Designing a minibinder against a Rhizobacter DUF4440 protein

The surface that the binder covers on this DUF4440 domain-containing protein, from an unclassified Rhizobacter, is built from loops, strands and helices. It mixes aromatic and aliphatic side chains with polar and charged ones.

Target sequence: MTPDAWNFPSADERQRIDAVLETYTSSVSAGDSQRFESQLLDLKIPFSGVWSELPASANLVTIQDYAGFRKSIFESGKQFKQRFSNIRIEQVGSVAQVSLDYETALKDAAFDGKGWKVLHLLKVDGRWKIASEFFTRYPR

Starting binder, 63 residues: DEELLIIFEFLDDYYKKYDVDEEMFNAFKSYYDEVIKKGEVNDETKAELKAMAVDILNDAAPH

Predicted starting complex, target first:
Amino acid sequence: MTPDAWNFPSADERQRIDAVLETYTSSVSAGDSQRFESQLLDLKIPFSGVWSELPASANLVTIQDYAGFRKSIFESGKQFKQRFSNIRIEQVGSVAQVSLDYETALKDAAFDGKGWKVLHLLKVDGRWKIASEFFTRYPR
Amino acid sequence: DEELLIIFEFLDDYYKKYDVDEEMFNAFKSYYDEVIKKGEVNDETKAELKAMAVDILNDAAPH
Repeated sequence: MTPDAWNFPSADERQRIDAVLETYTSSVSAGDSQRFESQLLDLKIPFSGVWSELPASANLVTIQDYAGFRKSIFESGKQFKQRFSNIRIEQVGSVAQVSLDYETALKDAAFDGKGWKVLHLLKVDGRWKIASEFFTRYPR
Repeated sequence: DEELLIIFEFLDDYYKKYDVDEEMFNAFKSYYDEVIKKGEVNDETKAELKAMAVDILNDAAPH
């Protein structure tokens, strides 16, 4: 039997974590920074990644915290839409790891290209909070 | 320079597909053209151009 059942969420915990992910994308799509920020453990958590759509010899690295994400998503004056797919969740106690595919586009544009992100979640006072994000893009 | 050309072409394509800030892209293109024209490709100028490219991408295509 692989994987071991003890490192996967129960159905109820899966639903709670899925709700965090739903709030993530719906908040981005609504431009609702307060709702988005309610899901974060802290405003200074990592939101870093690598733009891997370029060849490895020309990779571009983003080293930033949530403030950088907020500037791009909620403070740019642009309206976006975002969706997640291929969601995989592992959990032991009050710690969870989520990997997923993401697509983001301007509200009036077609989705084009995909990224992959990993989230680390911590359960604090009975609620799951996002503690970090790393991202990359799939090669074109 | 191969690396910088790859980055420039990627940003130009991105500019066509996303709502890239025109001022940011023009600043990148202007500096890129200057560096190439003067033959001033070195570690410092490449780092500066790459930082500008990252700013453009973060502004245009959020994650």

All structures and binding outcomes here are computed, and none is measured. The starting binder meets the target mainly through its first helix, third helix and C-terminal tail. Each step edits the best design so far and is judged against it. Edited positions always belong to the binder.

1. If D to K at position 13 and A to R at position 61 are applied, predicted binding stays flat. Binder position 13 gives up its salt bridge to target R140. Binder R61 still rests on target W51 and adds a salt bridge to E53 and a hydrogen bond to the D112 backbone, but it lies near the target's positive R137 and R140. Gains and costs may cancel, and neither edit is kept.

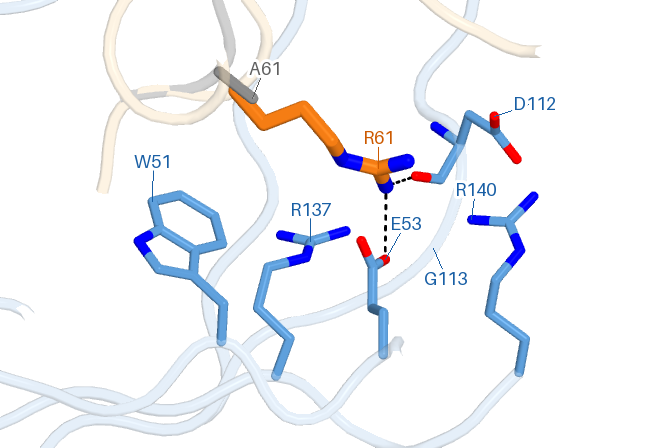
A to R at position 61 near target W51, E53, D112, R137 and R140, with the old side chain gray, the new one orange and target residues blue. These views use one predicted model apiece and draw its polar contacts as dashes; the text goes by what most predictions agree on, which may be fewer bonds.

2. Following I to T at position 7 and D to E at position 13, the binder is predicted to bind about as tightly as before. The isoleucine lies against target L60, whereas threonine only grazes A58 and L60. Glutamate keeps the negative charge but loses the salt bridge to target R140. These contacts seem dispensable here, and the starting design stays.

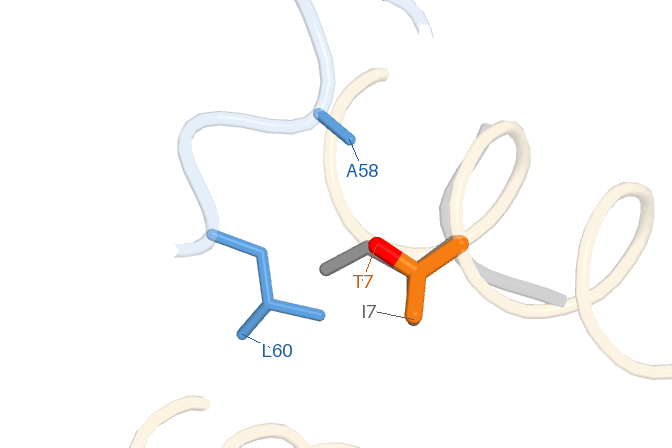
I to T at position 7 beside target A58 and L60, with the old binder overlaid on the new pose.

3. The way I read the prediction, N to D at position 58 with P to V at position 62 is a non-event for binding. Binder D58 keeps a backbone hydrogen bond to target S72 and adds a hydrogen bond to T62. In the tail, valine contacts target W51, where proline touches S72, I73 and F80. This looks like an even trade, and neither edit is kept.

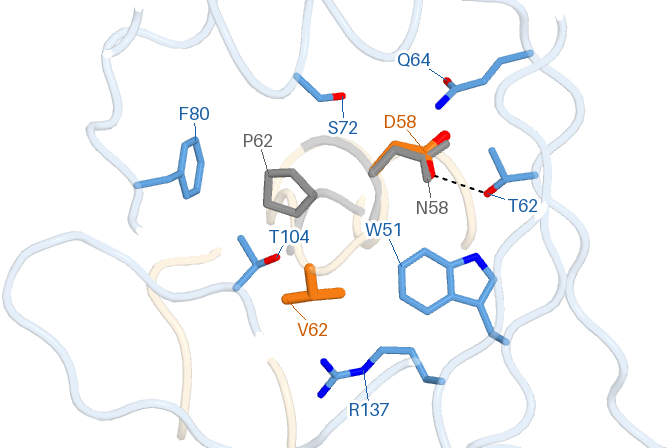
P to V at position 62 and N to D at position 58, with target W51, T62, S72 and F80.

4. Computationally, the binder carrying K to W at position 50 binds less favorably than the best design so far. The lysine, in the third helix, lies against target L60. Tryptophan may be too bulky there, but the variant cannot be placed reliably, so contacts cannot confirm this. Lysine stays.

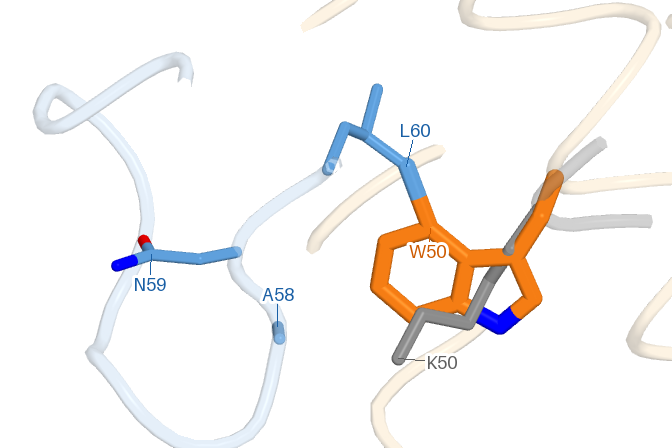
K to W at position 50, with target A58, N59 and L60.

5. With E to P at position 3 and I to Y at position 6 applied, predicted binding is enhanced. Binder P3 touches target S57 as well as A58, while Y6 keeps target P55 and lets go of A58. Binder I7, V54 and N58 gain packing against target A58, V61 and T62, respectively. Proline often suits a helix's first turn, and aromatic rings stack well on prolines such as target P55, so either edit could help. Both are carried forward.

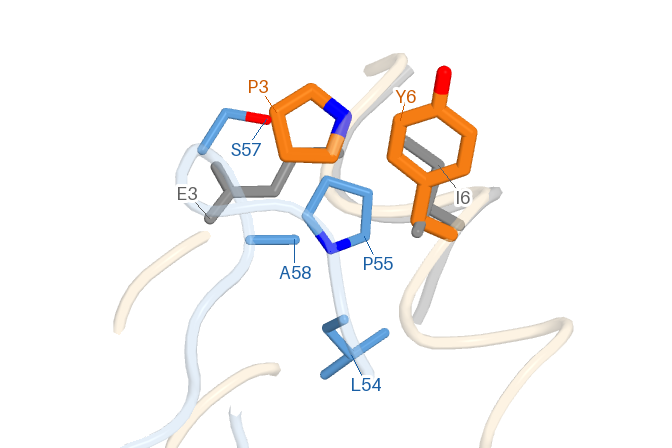
I to Y at position 6 and E to P at position 3, with target L54, P55, S57 and A58.

6. The model's output for K to P at position 50 is impaired binding. Lysine contacts target L60, whereas the proline variant has no dependable placement. Proline lacks a backbone amide hydrogen and may disturb the third helix. The edit is dropped.

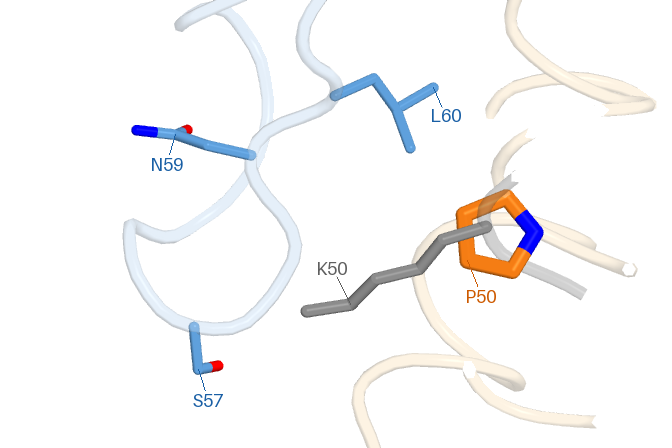
K to P at position 50, with target S57, N59 and L60.

7. If Y to T at position 6 and D to G at position 19 are applied, computed binding stays level. Threonine touches target P55 as tyrosine does, suggesting that a ring is optional. Glycine, in a binder loop, loses the aspartate's backbone hydrogen bond to target K78. Neither edit is kept.

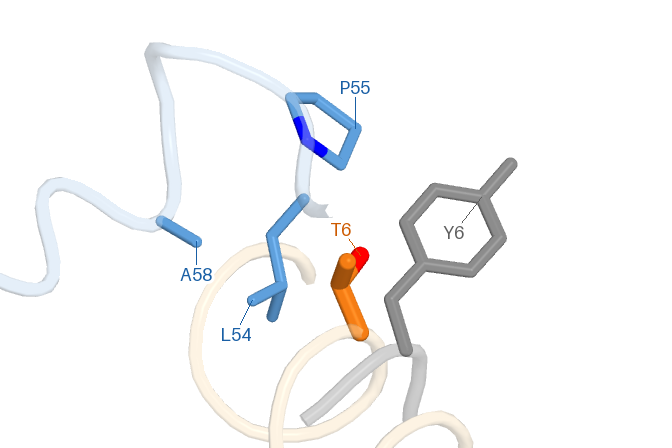
Y to T at position 6, with target L54, P55 and A58.

8. Following I to F at position 7 and D to N at position 59, the binder is expected to bind less tightly. Beforehand, binder I7 nestles against target A58 and L60, and binder D59 makes a backbone hydrogen bond to target K78. The larger ring or the lost charge could be responsible, but the variant's placement is too uncertain to tell. Both edits are dropped.

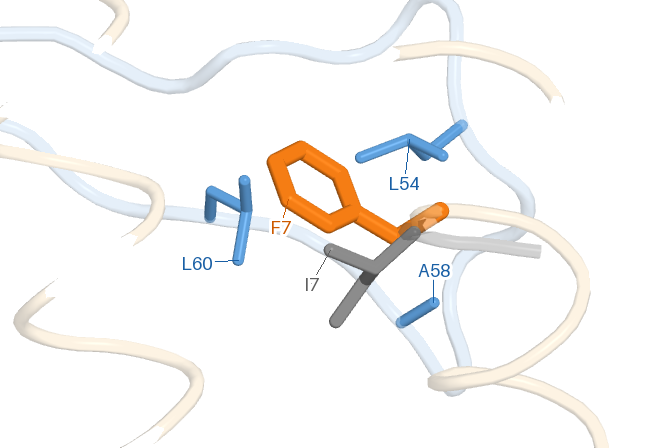
I to F at position 7 near target L54, A58 and L60, with the variant overlaid on the earlier design's pose.

9. As I see it, Y to F at position 18 with A to N at position 53 is a predicted loss for binding. Binder Y18 only brushes target L106 and D112, while binder A53 sits against target L60. Polar asparagine may suit that leucine poorly, though no trustworthy complex emerges and the edits are not tested apart. Neither is kept.

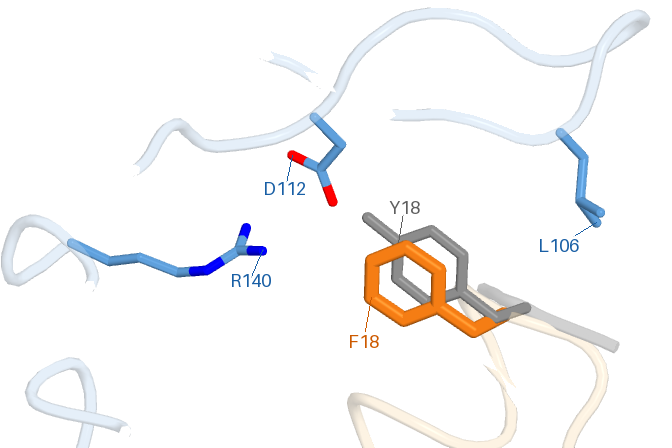
Y to F at position 18 near target L106, D112 and R140, with the variant overlaid on the earlier design's pose.

10. Computationally, the binder carrying H to Y at position 63 binds far more favorably than the best design so far. This last residue keeps its hydrogen bond to target Q64, its backbone bonds to Q82 and K117, and its contact with F135. It leaves target Y102 but gains packing against W51, F69 and I73, plus a hydrogen bond to S72. The larger ring probably fills this hydrophobic pocket better while its hydroxyl reaches polar partners. The edit is carried forward.

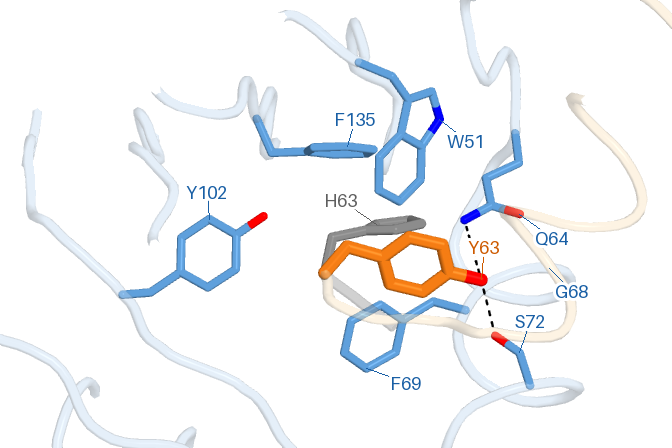
H to Y at position 63, with target W51, Q64, F69, S72, Y102 and F135.

11. With F to Y at position 10 and Y to K at position 14 applied, modelled binding is enhanced. Binder Y10 still lies on target E53 and L54, leaves R140, and adds a hydrogen bond to E53. Binder position 14 trades hydrogen bonds to target E53 and R137 for salt bridges with E53 and D112. Pairing with these acids may outweigh repulsion from nearby target R137 and R140. Both edits are carried forward, their separate shares unknown.

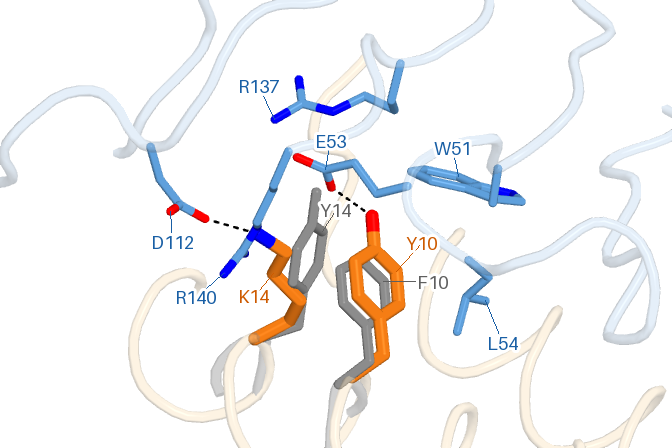
Y to K at position 14 and F to Y at position 10, with target E53, L54, D112, R137 and R140.

12. The model's output for K to Y at position 14 with Y to H at position 63 is severely impaired binding. Binder position 14 loses its salt bridges and leans on target W51 instead. Histidine finds target F47, Y102 and E133, but gives up W51, I73 and the hydrogen bond to S72. Step 10 suggests that the histidine accounts for much of the loss. Both reversals are dropped.

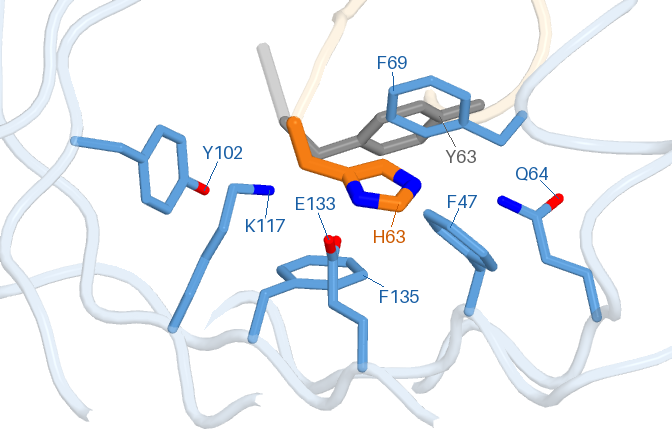
Y to H at position 63, with target F47, Q64, F69, Y102, E133 and F135.

13. If P to G at position 3 is applied, predicted binding goes down. Proline presses against target S57, whereas glycine hardly reaches S57 or A58. Farther along the helix, binder K14 loses its salt bridge to target E53, so flexible glycine may loosen the helix's seating. Proline stays.

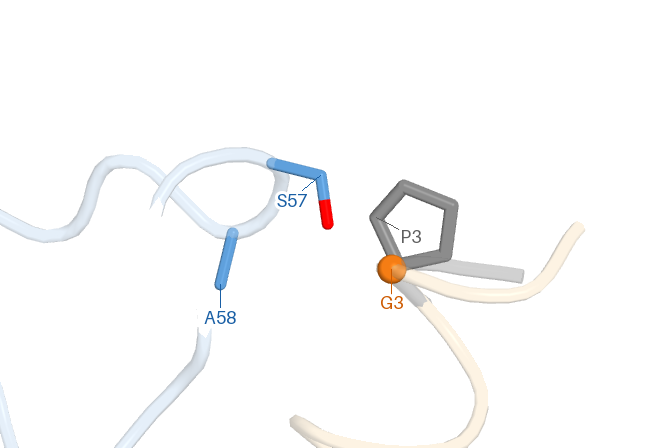
P to G at position 3, with target S57 and A58.

14. Following Y to A at position 63, the binder is predicted to bind far less tightly. Alanine retains the backbone hydrogen bonds to target Q82 and K117 and touches Y102 and F135. It loses the ring's packing against target W51, F69 and I73 and the hydrogen bonds to Q64 and S72. Backbone anchoring apparently cannot make up for a vacated pocket, and tyrosine stays.

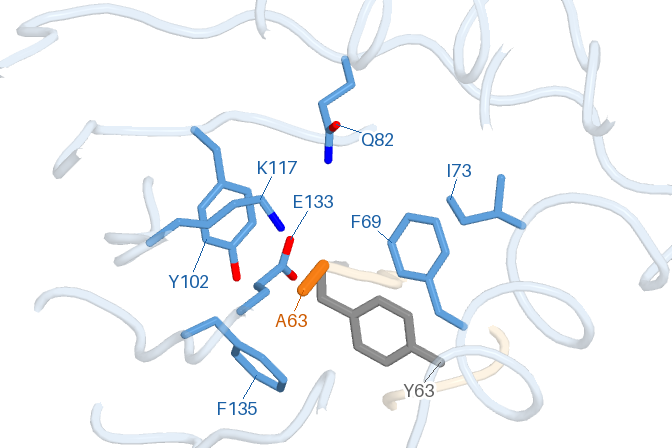
Y to A at position 63, with target F69, I73, Q82, Y102, K117 and F135.

15. The way I read the model, A to V at position 60 with Y to F at position 63 is a large loss for binding. Either residue at position 60 only skims target K78 and F80. Phenylalanine preserves the ring's packing but loses the hydrogen bonds to target Q64 and S72 and the backbone bond to K117. The missing hydroxyl is a plausible cause, although valine, which is less suited to helices, could contribute. Neither edit is kept.

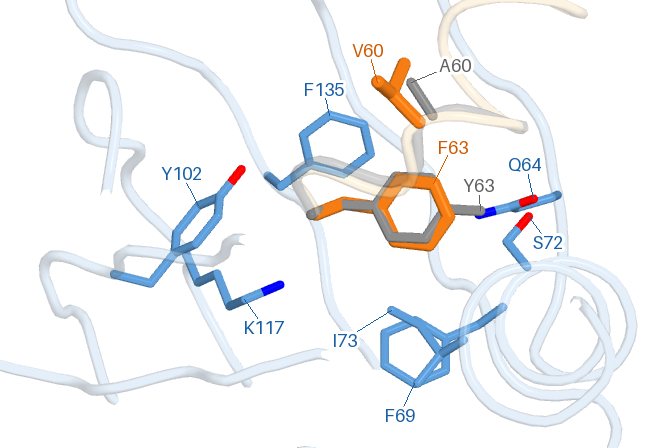
Y to F at position 63 and A to V at position 60, with target Q64, F69, S72, I73 and K117.

16. Computationally, the binder carrying Y to L at position 10 and L to I at position 57 binds far less favorably than the best design so far. Leucine cannot supply the tyrosine's hydrogen bond to target E53, and beta-branched isoleucine may fit target W51 less well than binder L57 does. Without a reliable bound structure, both explanations remain conjecture. The edits are dropped.

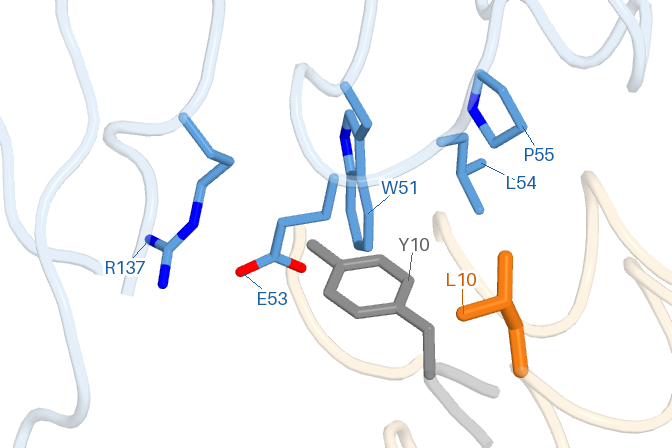
Y to L at position 10, with target W51, E53, L54, P55 and R137.

The best design overall comes from step 11. Its new residues are P3, Y6, Y10, K14 and Y63, and it is predicted to bind far better than the start.

Final binder: DEPLLYIFEYLDDKYKKYDVDEEMFNAFKSYYDEVIKKGEVNDETKAELKAMAVDILNDAAPY

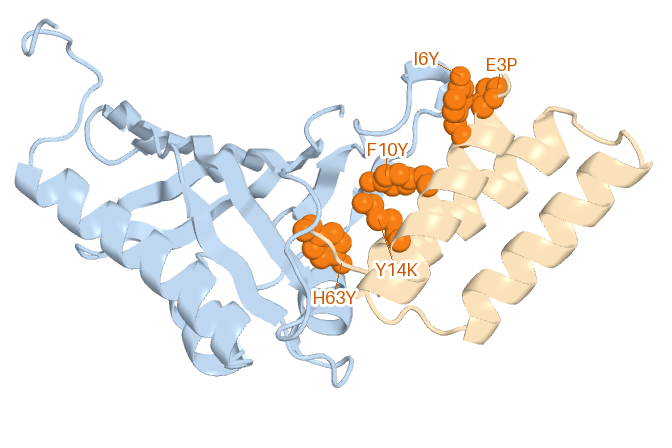
The whole final complex, with the target pale blue, the binder pale orange and side chains that differ from the start as orange spheres.

What does this target want from a binder? Above all, the predictions favor tyrosine at binder position 63, with its ring among target W51, F69, I73 and F135 and hydrogen bonds to Q64 and S72. On the first helix, they favor a hydrogen-bonding aromatic at position 10 together with a positive side chain at 14, facing target E53 and D112. They also favor proline at position 3, beside target S57, while position 6 appears more tolerant.

On the third helix, the predictions favor keeping lysine at position 50 against target L60. They disfavor tryptophan or proline there, glycine at 3, and histidine or alanine at 63. Paired edits argue more tentatively against phenylalanine at 63, and for keeping binder I7 and A53 near target L60 and binder L57 on target W51.